Client: The target is a TerB family tellurite resistance protein from Olleya: MSNSTNLQQQLYQNLGKLFYAIAMSDGVVENSEIEALKKAVHNLWNNSKDAVVMVDAFHWLNDDREYTSEQCFKSFTQFKKANQDLFSEEIKKKIKDTAIAIASSFAKTNKSELLLLAKLEIELNKD

The starting nanobody, numbered sequentially along its chain, is: DVQLQASGGGSVQAGGSLRLSCVASQNINRFLYMGWYRQVPGSQRERVALIDSVYTDYAGSVEGRFTISRDNAKNSIYLQMNNLKPEDSAVYYCRAKGRRTYWGQGTQVTVSS

Here is the predicted structure of the unmutated complex.
Amino acid sequence: MSNSTNLQQQLYQNLGKLFYAIAMSDGVVENSEIEALKKAVHNLWNNSKDAVVMVDAFHWLNDDREYTSEQCFKSFTQFKKANQDLFSEEIKKKIKDTAIAIASSFAKTNKSELLLLAKLEIELNKD
Amino acid sequence: DVQLQASGGGSVQAGGSLRLSCVASQNINRFLYMGWYRQVPGSQRERVALIDSVYTDYAGSVEGRFTISRDNAKNSIYLQMNNLKPEDSAVYYCRAKGRRTYWGQGTQVTVSS
């Protein structure tokens, strides 16, 4: 396996951290947020086997609870800074659309999620 | 069937140093993260440090004294423990999170005053 295949797996693991950070931002992951992620994997990420890694990472974090929302987001931003070449404009759009879908799946907009969405927008635009 | 083997424990005087090693039986890039935990008899295991591909985090009680690191080529993580104190005496365990949670066997660290 080439280094690019390993980096793709790491990319999707770190996307799982990001989406978990958004869903866990107020301390509770709702079923609607889990379903929003699964729907996005199907619709935006073509339900590829690499995209399943993202869902797996999300579930493992939610099962384990060793990382906080803030730590997950920080880990993601550090990964993005170290691997900017992986973040094409197409990938960035999918990331933003998925993050919005998760944050919007709840009946009431969460201020913690809105803050993370704003931070994410800034991070992805400051290449 | 993941195995983690921790080593490097021992006895040391306060102020001394030890370096713990944990070797995994598979490529550590497959784990979401790894870490070091410690346990004093009669207490719950406490997290000491976490590491993933880019991120590290430390318990406040060890920050500035302990350094976690990883070596992907050797499928290993390490804990460099400096300026050891008697309250650091414990059994130290490495841990990996992937499809399951995997624990290594403990290695005893004893710090005498």
């Amino acid at each position: 396996m080439s280094n690019s295949t390993n980096l793709q797996q790491q990319l999707y693991q770190n996307l799982g951290k990001l989406f978990y950070a958004i869903a866990m931002s107020d301390g509770v992951v709702e079923n609607s947020e889990i379903e929003a992620l699964k729907k996005a994997v199907h619709n935006l990420w073509n339900n590829s086997k690499d995209a399943v890694v993202m869902v797996d990472a999300f579930h493992w974090l939610n099962d384990d609870r060793e990382y906080t929302s803030e730590q997950c987001f920080k880990s993601f931003t550090q990964f993005k800074k170290a691997n900017q070449d992986l973040f094409s404009e197409e990938i960035k759009k999918k990331i933003k659309d998925t993050a919005i879908a998760i944050a919007s799946s709840f009946a009431k907009t969460n201020k913690s999620e809105l803050l993370l969405l704003a931070k994410l927008e800034i991070e992805l635009n400051k290449d | 069937d993941v195995q983690l083997q921790a080593s490097g424990g021992g006895s040391v005087q306060a102020g001394g140093s030890l370096r713990l090693s944990c070797v995994a039986s598979q490529n550590i890039n497959r784990f979401l993260y790894m870490g070091w935990y410690r346990q004093v008899p009669g207490s719950q295991r406490e997290r000491v440090a976490l590491i993933d591909s880019v991120y590290t985090d430390y318990a406040g009680s060890v920050e500035g004294r302990f350094t976690i690191s990883r070596d992907n080529a050797k499928n290993s993580i390490y804990l460099q423990m400096n300026n050891l104190k008697p309250e650091d005496s414990a059994v130290y365990y490495c841990r990996a999170k992937g499809r399951r949670t995997y624990w290594g066997q403990g290695t005893q660290v004893t710090v005498s005053s």

Consultant: None of these binders has been made or tested, so every structure and binding effect here is a prediction.

Client: What happens with Y33V in the nanobody's CDR1 and T101V in CDR3?

Consultant: Predicted binding is stronger, and this mutant becomes the template. Y33 hydrogen-bonds to target D64 and rests against E66 and Y67, whereas valine keeps only Y67. Position 101 just grazes D64 either way. Elsewhere, the binder's L32 trades packing on target K17 for a backbone hydrogen bond, and its Y55 shifts from target Y67 to Q78. The binder may seat better without the tyrosine, but neither replacement can be credited alone.

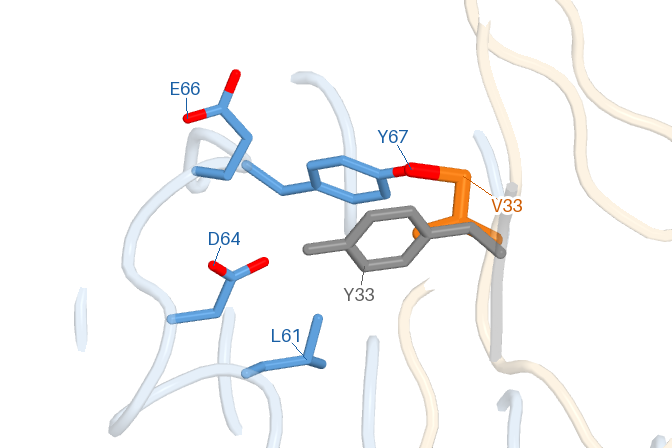
Y33V is shown near L61, D64, E66 and Y67, with the old side chain gray, the new one orange and target residues blue. Dashes in these pictures mark polar contacts in a single prediction; the description keeps to bonds found in a majority of the models.

Client: What about L32Y in CDR1 with T56P in CDR2?

Consultant: The predicted effect is strongly negative, and the mutant has no reliable docking position. L32 normally nestles among target Q13, A57, W60 and L61, while T56 makes no lasting contact. Tyrosine may be too bulky for that site, or proline may distort CDR2.

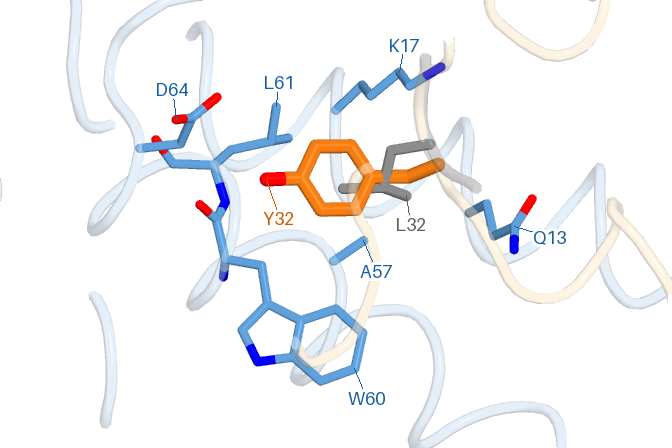
L32Y is shown with target Q13, K17, A57, W60, L61 and D64.

Client: And R30W, also in CDR1?

Consultant: Predicted binding is about the same, so the template stays. Arginine only brushes target Q9, Q13 and W60. Tryptophan hydrogen-bonds to Q13 through its backbone, and binder S53 gains a bond to target Q10, but the large ring finds no packing of its own.

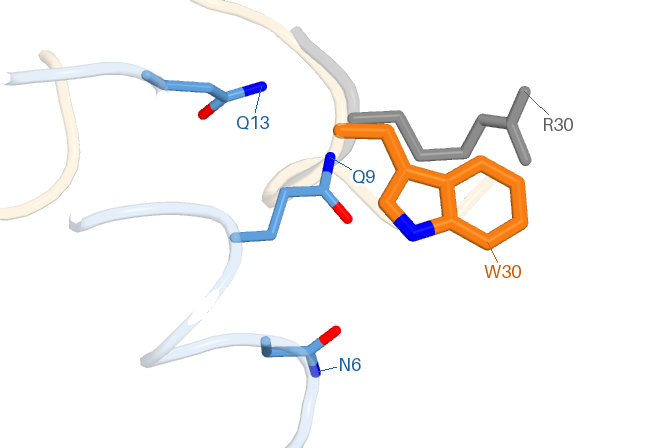
R30W is shown with target N6, Q9 and Q13.

Client: How does N29Y in CDR1 fare alongside R99T in CDR3?

Consultant: Predicted binding is much weaker. Y29 turns glancing contacts into packing on target N6 and Q10 and adds a backbone bond to Q13. However, T99 gives up most of arginine's contact with target W60, and binder L32 loses its backbone bond to K17. Those losses may outweigh the gains, though either replacement could be responsible.

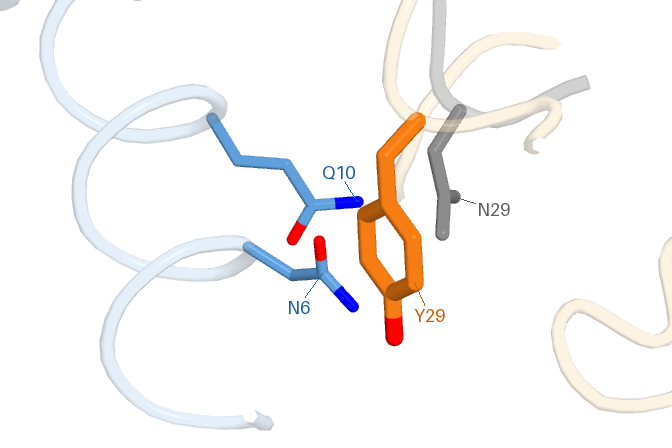
N29Y is shown with target N6 and Q10.

Client: What does L32N do on its own?

Consultant: It has a large negative predicted effect. Asparagine still reaches target A57, W60 and L61 and even hydrogen-bonds to the A57 backbone, but packing on Q13 is lost. This largely nonpolar patch probably suits leucine better, since burying an amide means stripping away its water.

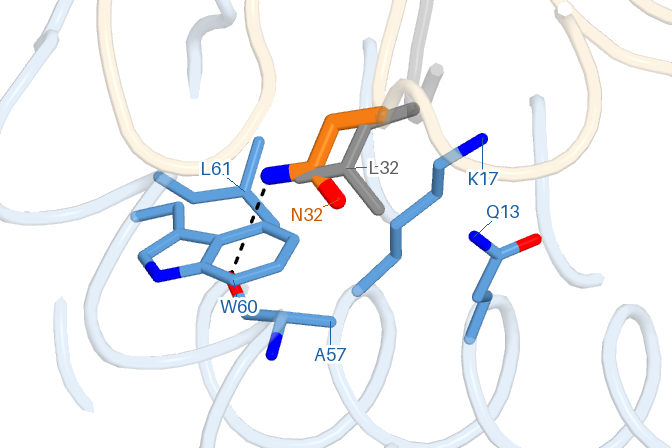
L32N is shown with target Q13, K17, A57, W60 and L61.

Client: And Y55Q in CDR2?

Consultant: Predicted binding is far weaker. Tyrosine lies along a target helix, against Q71, K74, S75 and Q78. Glutamine makes hydrogen bonds to Y67, S75 and the Q71 backbone, but no longer packs on Q71 or Q78. The new bonds apparently fail to repay that lost cover.

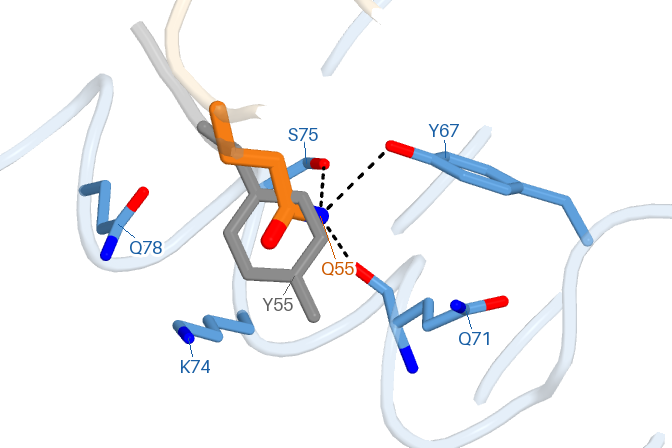
Y55Q is shown with target Y67, Q71, K74, S75 and Q78.

Client: What comes of V33F in CDR1?

Consultant: The predicted effect is positive, making this the new template. Valine touches only target Y67, while phenylalanine also reaches K17, L61, C72 and S75. Binder L50 and K97 gain packing on target Q71 and Y67, respectively, and S53 bonds to Q10. The ring seems to fill a pocket between helices. The original tyrosine sat toward D64 and E66 instead, perhaps because its hydroxyl needs a polar partner.

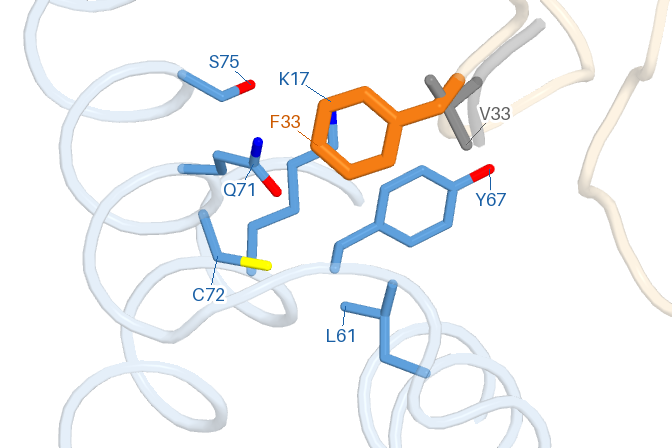
V33F is shown with target K17, L61, Y67, Q71, C72 and S75.

Client: How about L50E in CDR2 with G98A in CDR3?

Consultant: Predicted binding is weaker. E50 hydrogen-bonds to target Y67 but loses leucine's packing on Q71, while A98 settles against W60. Binder N29 gains hydrogen bonds, yet F33 slips off target L61 and C72, and binder Y37 loses its bond to E66. A charge near the F33 pocket may unsettle it.

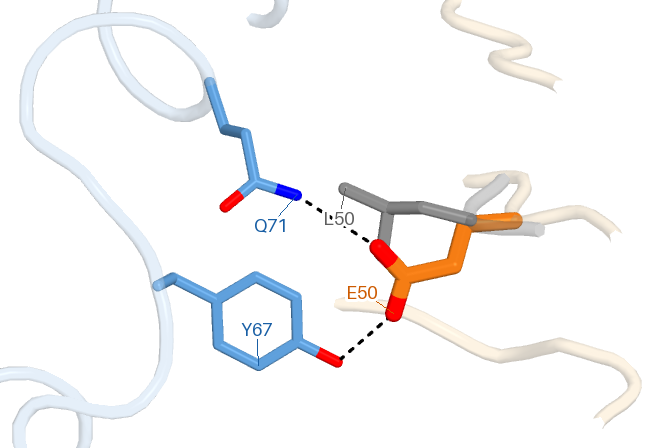
L50E is shown with target Y67 and Q71.

Client: And G98A alone?

Consultant: The predicted effect is neutral, and the template stays. Alanine, like glycine, only skims target W60. That points to L50E as the likely cause of the previous setback.

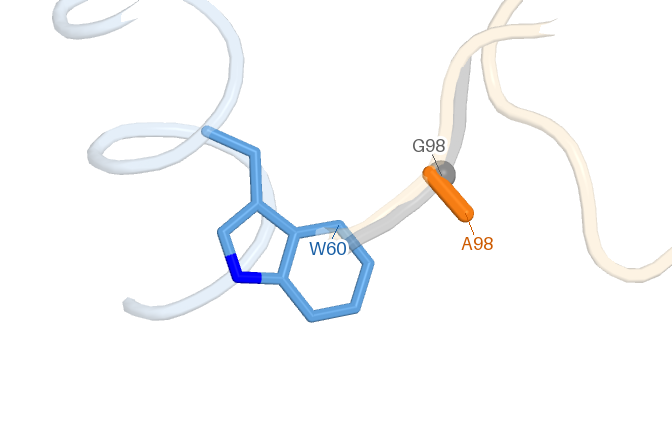
G98A is shown with target W60.

Client: What about N29D in CDR1 with D57S in CDR2?

Consultant: Predicted binding hardly changes. D29 firms up a faint contact with target N6, adding a hydrogen bond, while S57 loses aspartate's bond to Q71. The bonds from binder R30 to Q13 and S53 to Q10 also go. These polar contacts may be worth little, or the changes may cancel.

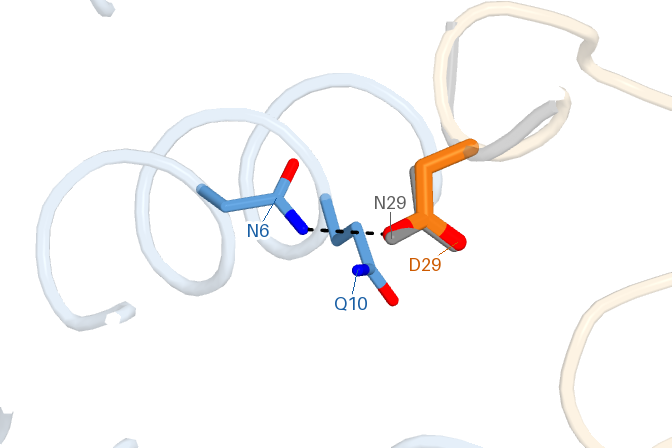
N29D is shown with target N6 and Q10.

Client: What if CDR2 takes both V54A and Y55F?

Consultant: The predicted effect is neutral. A54 keeps valine's contact with target Q78 but loses F79, and F55 covers the same Q71, K74, S75 and Q78 as tyrosine. Both the hydroxyl and the F79 contact appear dispensable.

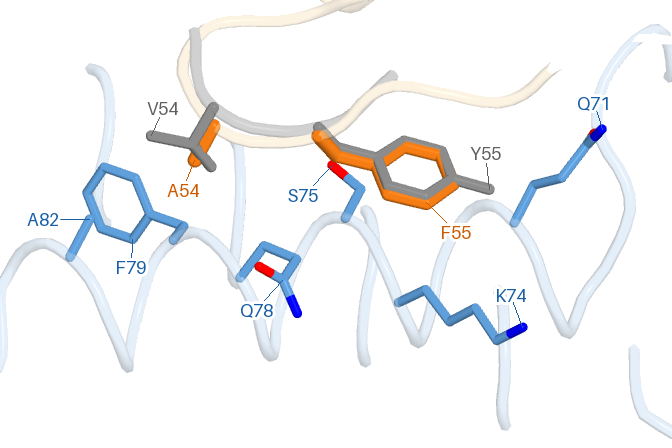
V54A and Y55F are shown with target Q71, K74, S75, Q78, F79 and A82.

Client: And R30G in CDR1?

Consultant: Predicted binding is essentially unchanged. The hydrogen bond to target Q13 comes from the backbone, so glycine makes it just as arginine does.

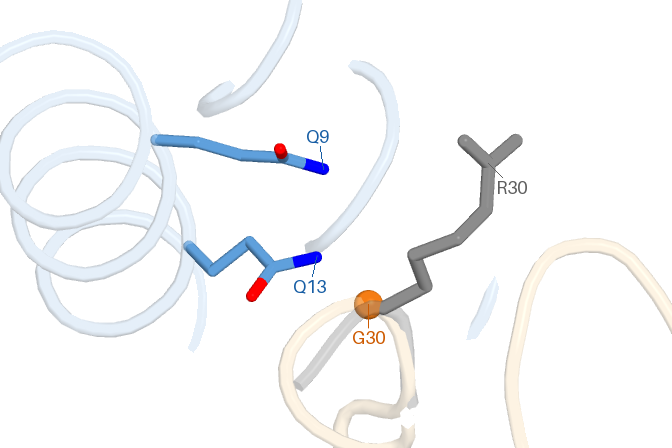
R30G is shown with target Q9 and Q13.

Client: How do F33L in CDR1 and D57G in CDR2 fare?

Consultant: Their predicted effect is strongly negative. Of phenylalanine's partners, leucine retains only target Y67, and G57 drops the bond to Q71. Binder R30 and L32 also lose their backbone bonds to Q13 and K17. Since the D57S mutant tolerates losing the Q71 bond, the underfilled pocket is the likelier cause, although glycine could also loosen CDR2.

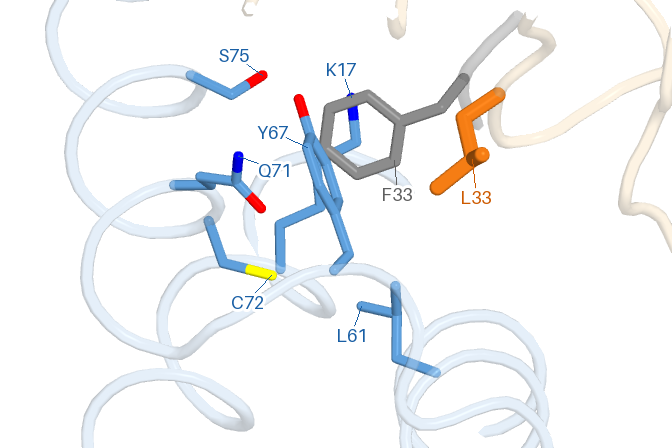
F33L is shown with target K17, L61, Y67, Q71, C72 and S75.

Client: What does N29S do in CDR1?

Consultant: It leaves predicted binding about level. Asparagine brushes target N6, Q10 and Q13, and serine brushes N6 and Q13, so there seems little to lose.

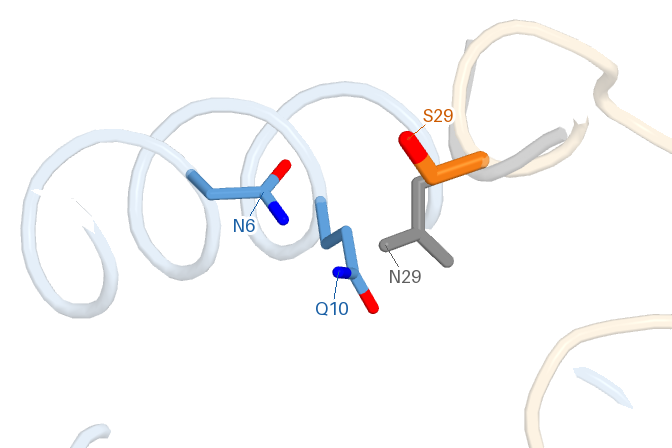
N29S is shown with target N6 and Q10.

Client: And F33S in CDR1 with V101I in CDR3?

Consultant: Predicted binding is much weaker. Serine hydrogen-bonds to target E66 and touches Y67, but abandons K17, L61, C72 and S75. Again, binder R30 and L32 lose their backbone bonds. I101, like valine, hardly meets target D64, so the missing ring is the more plausible cause. It may help hold the neighboring CDR1 residues in place.

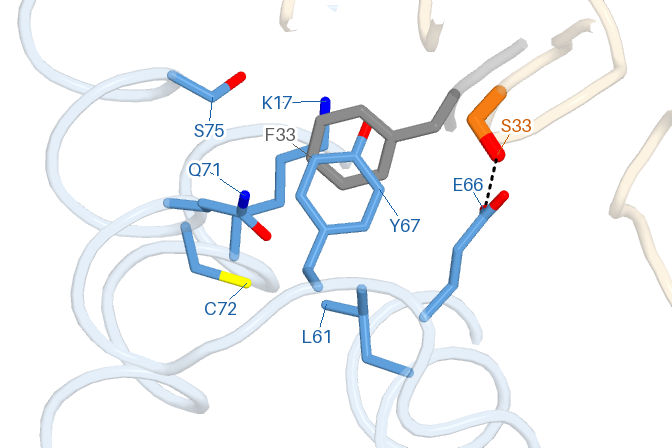
F33S is shown with target K17, L61, E66, Y67, Q71, C72 and S75.

Client: What about Y55T in CDR2?

Consultant: The predicted effect is neutral. Threonine gives up target Q71 and S75 but keeps K74 and Q78. Binder T56 gains a backbone bond to K74, while R30 loses its bond to Q13. A ring is therefore not required. Tyrosine, phenylalanine and threonine all pack on Q78 and glutamine does not, which may explain the difference.

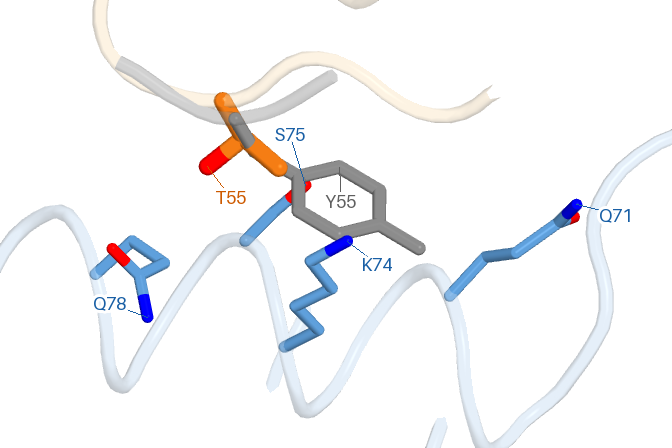
Y55T is shown with target Q71, K74, S75 and Q78.

Client: And R30K with L32V in CDR1?

Consultant: Predicted binding stays about the same, so neither is kept. K30 preserves the backbone bond to target Q13. V32 holds leucine's contacts with Q13, A57, W60 and L61 and the backbone bond to K17, though it stops packing on K17. Binder N29 gains bonds to N6 and Q13, and K97 loses one to W60. A smaller aliphatic residue seems sufficient at 32.

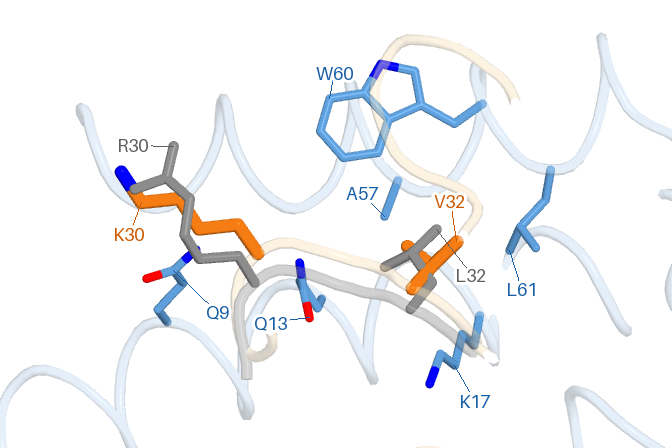
R30K and L32V are shown with target Q9, Q13, K17, A57, W60 and L61.

Client: Which design is best overall?

Consultant: The V33F mutant, with a confidently modelled interface and far stronger predicted binding than the start. Its net replacements are Y33F and T101V: DVQLQASGGGSVQAGGSLRLSCVASQNINRFLFMGWYRQVPGSQRERVALIDSVYTDYAGSVEGRFTISRDNAKNSIYLQMNNLKPEDSAVYYCRAKGRRVYWGQGTQVTVSS

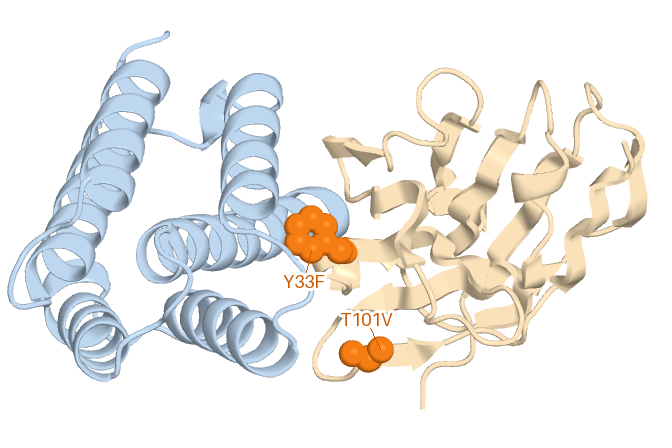
The whole final complex is shown with the target pale blue, the binder pale orange and side chains that differ from the start as orange spheres.

Client: So what does this target want from a binder?

Consultant: The predictions favor a nonpolar core in CDR1: phenylalanine at 33, against target K17, L61, Y67, C72 and S75, and leucine or valine at 32, against A57, W60 and L61. In CDR2, they favor leucine over glutamate at 50, and tyrosine, phenylalanine or threonine at 55, lying on target K74 and Q78.

Around that core, binder D52, R47 and R95 form salt bridges with target K17, E66 and D64, respectively, though no mutant probes their worth. Binder K97 and R99 rest on target W60 and seem prudent to keep. Position 30 accepts very different side chains, and 29, 54, 57 and 98 tolerate some small ones.

The predictions argue against shrinking F33, placing an amide at 32 or 55, or combining L32Y with T56P. Above all, they disfavor trading snug nonpolar packing for extra hydrogen bonds.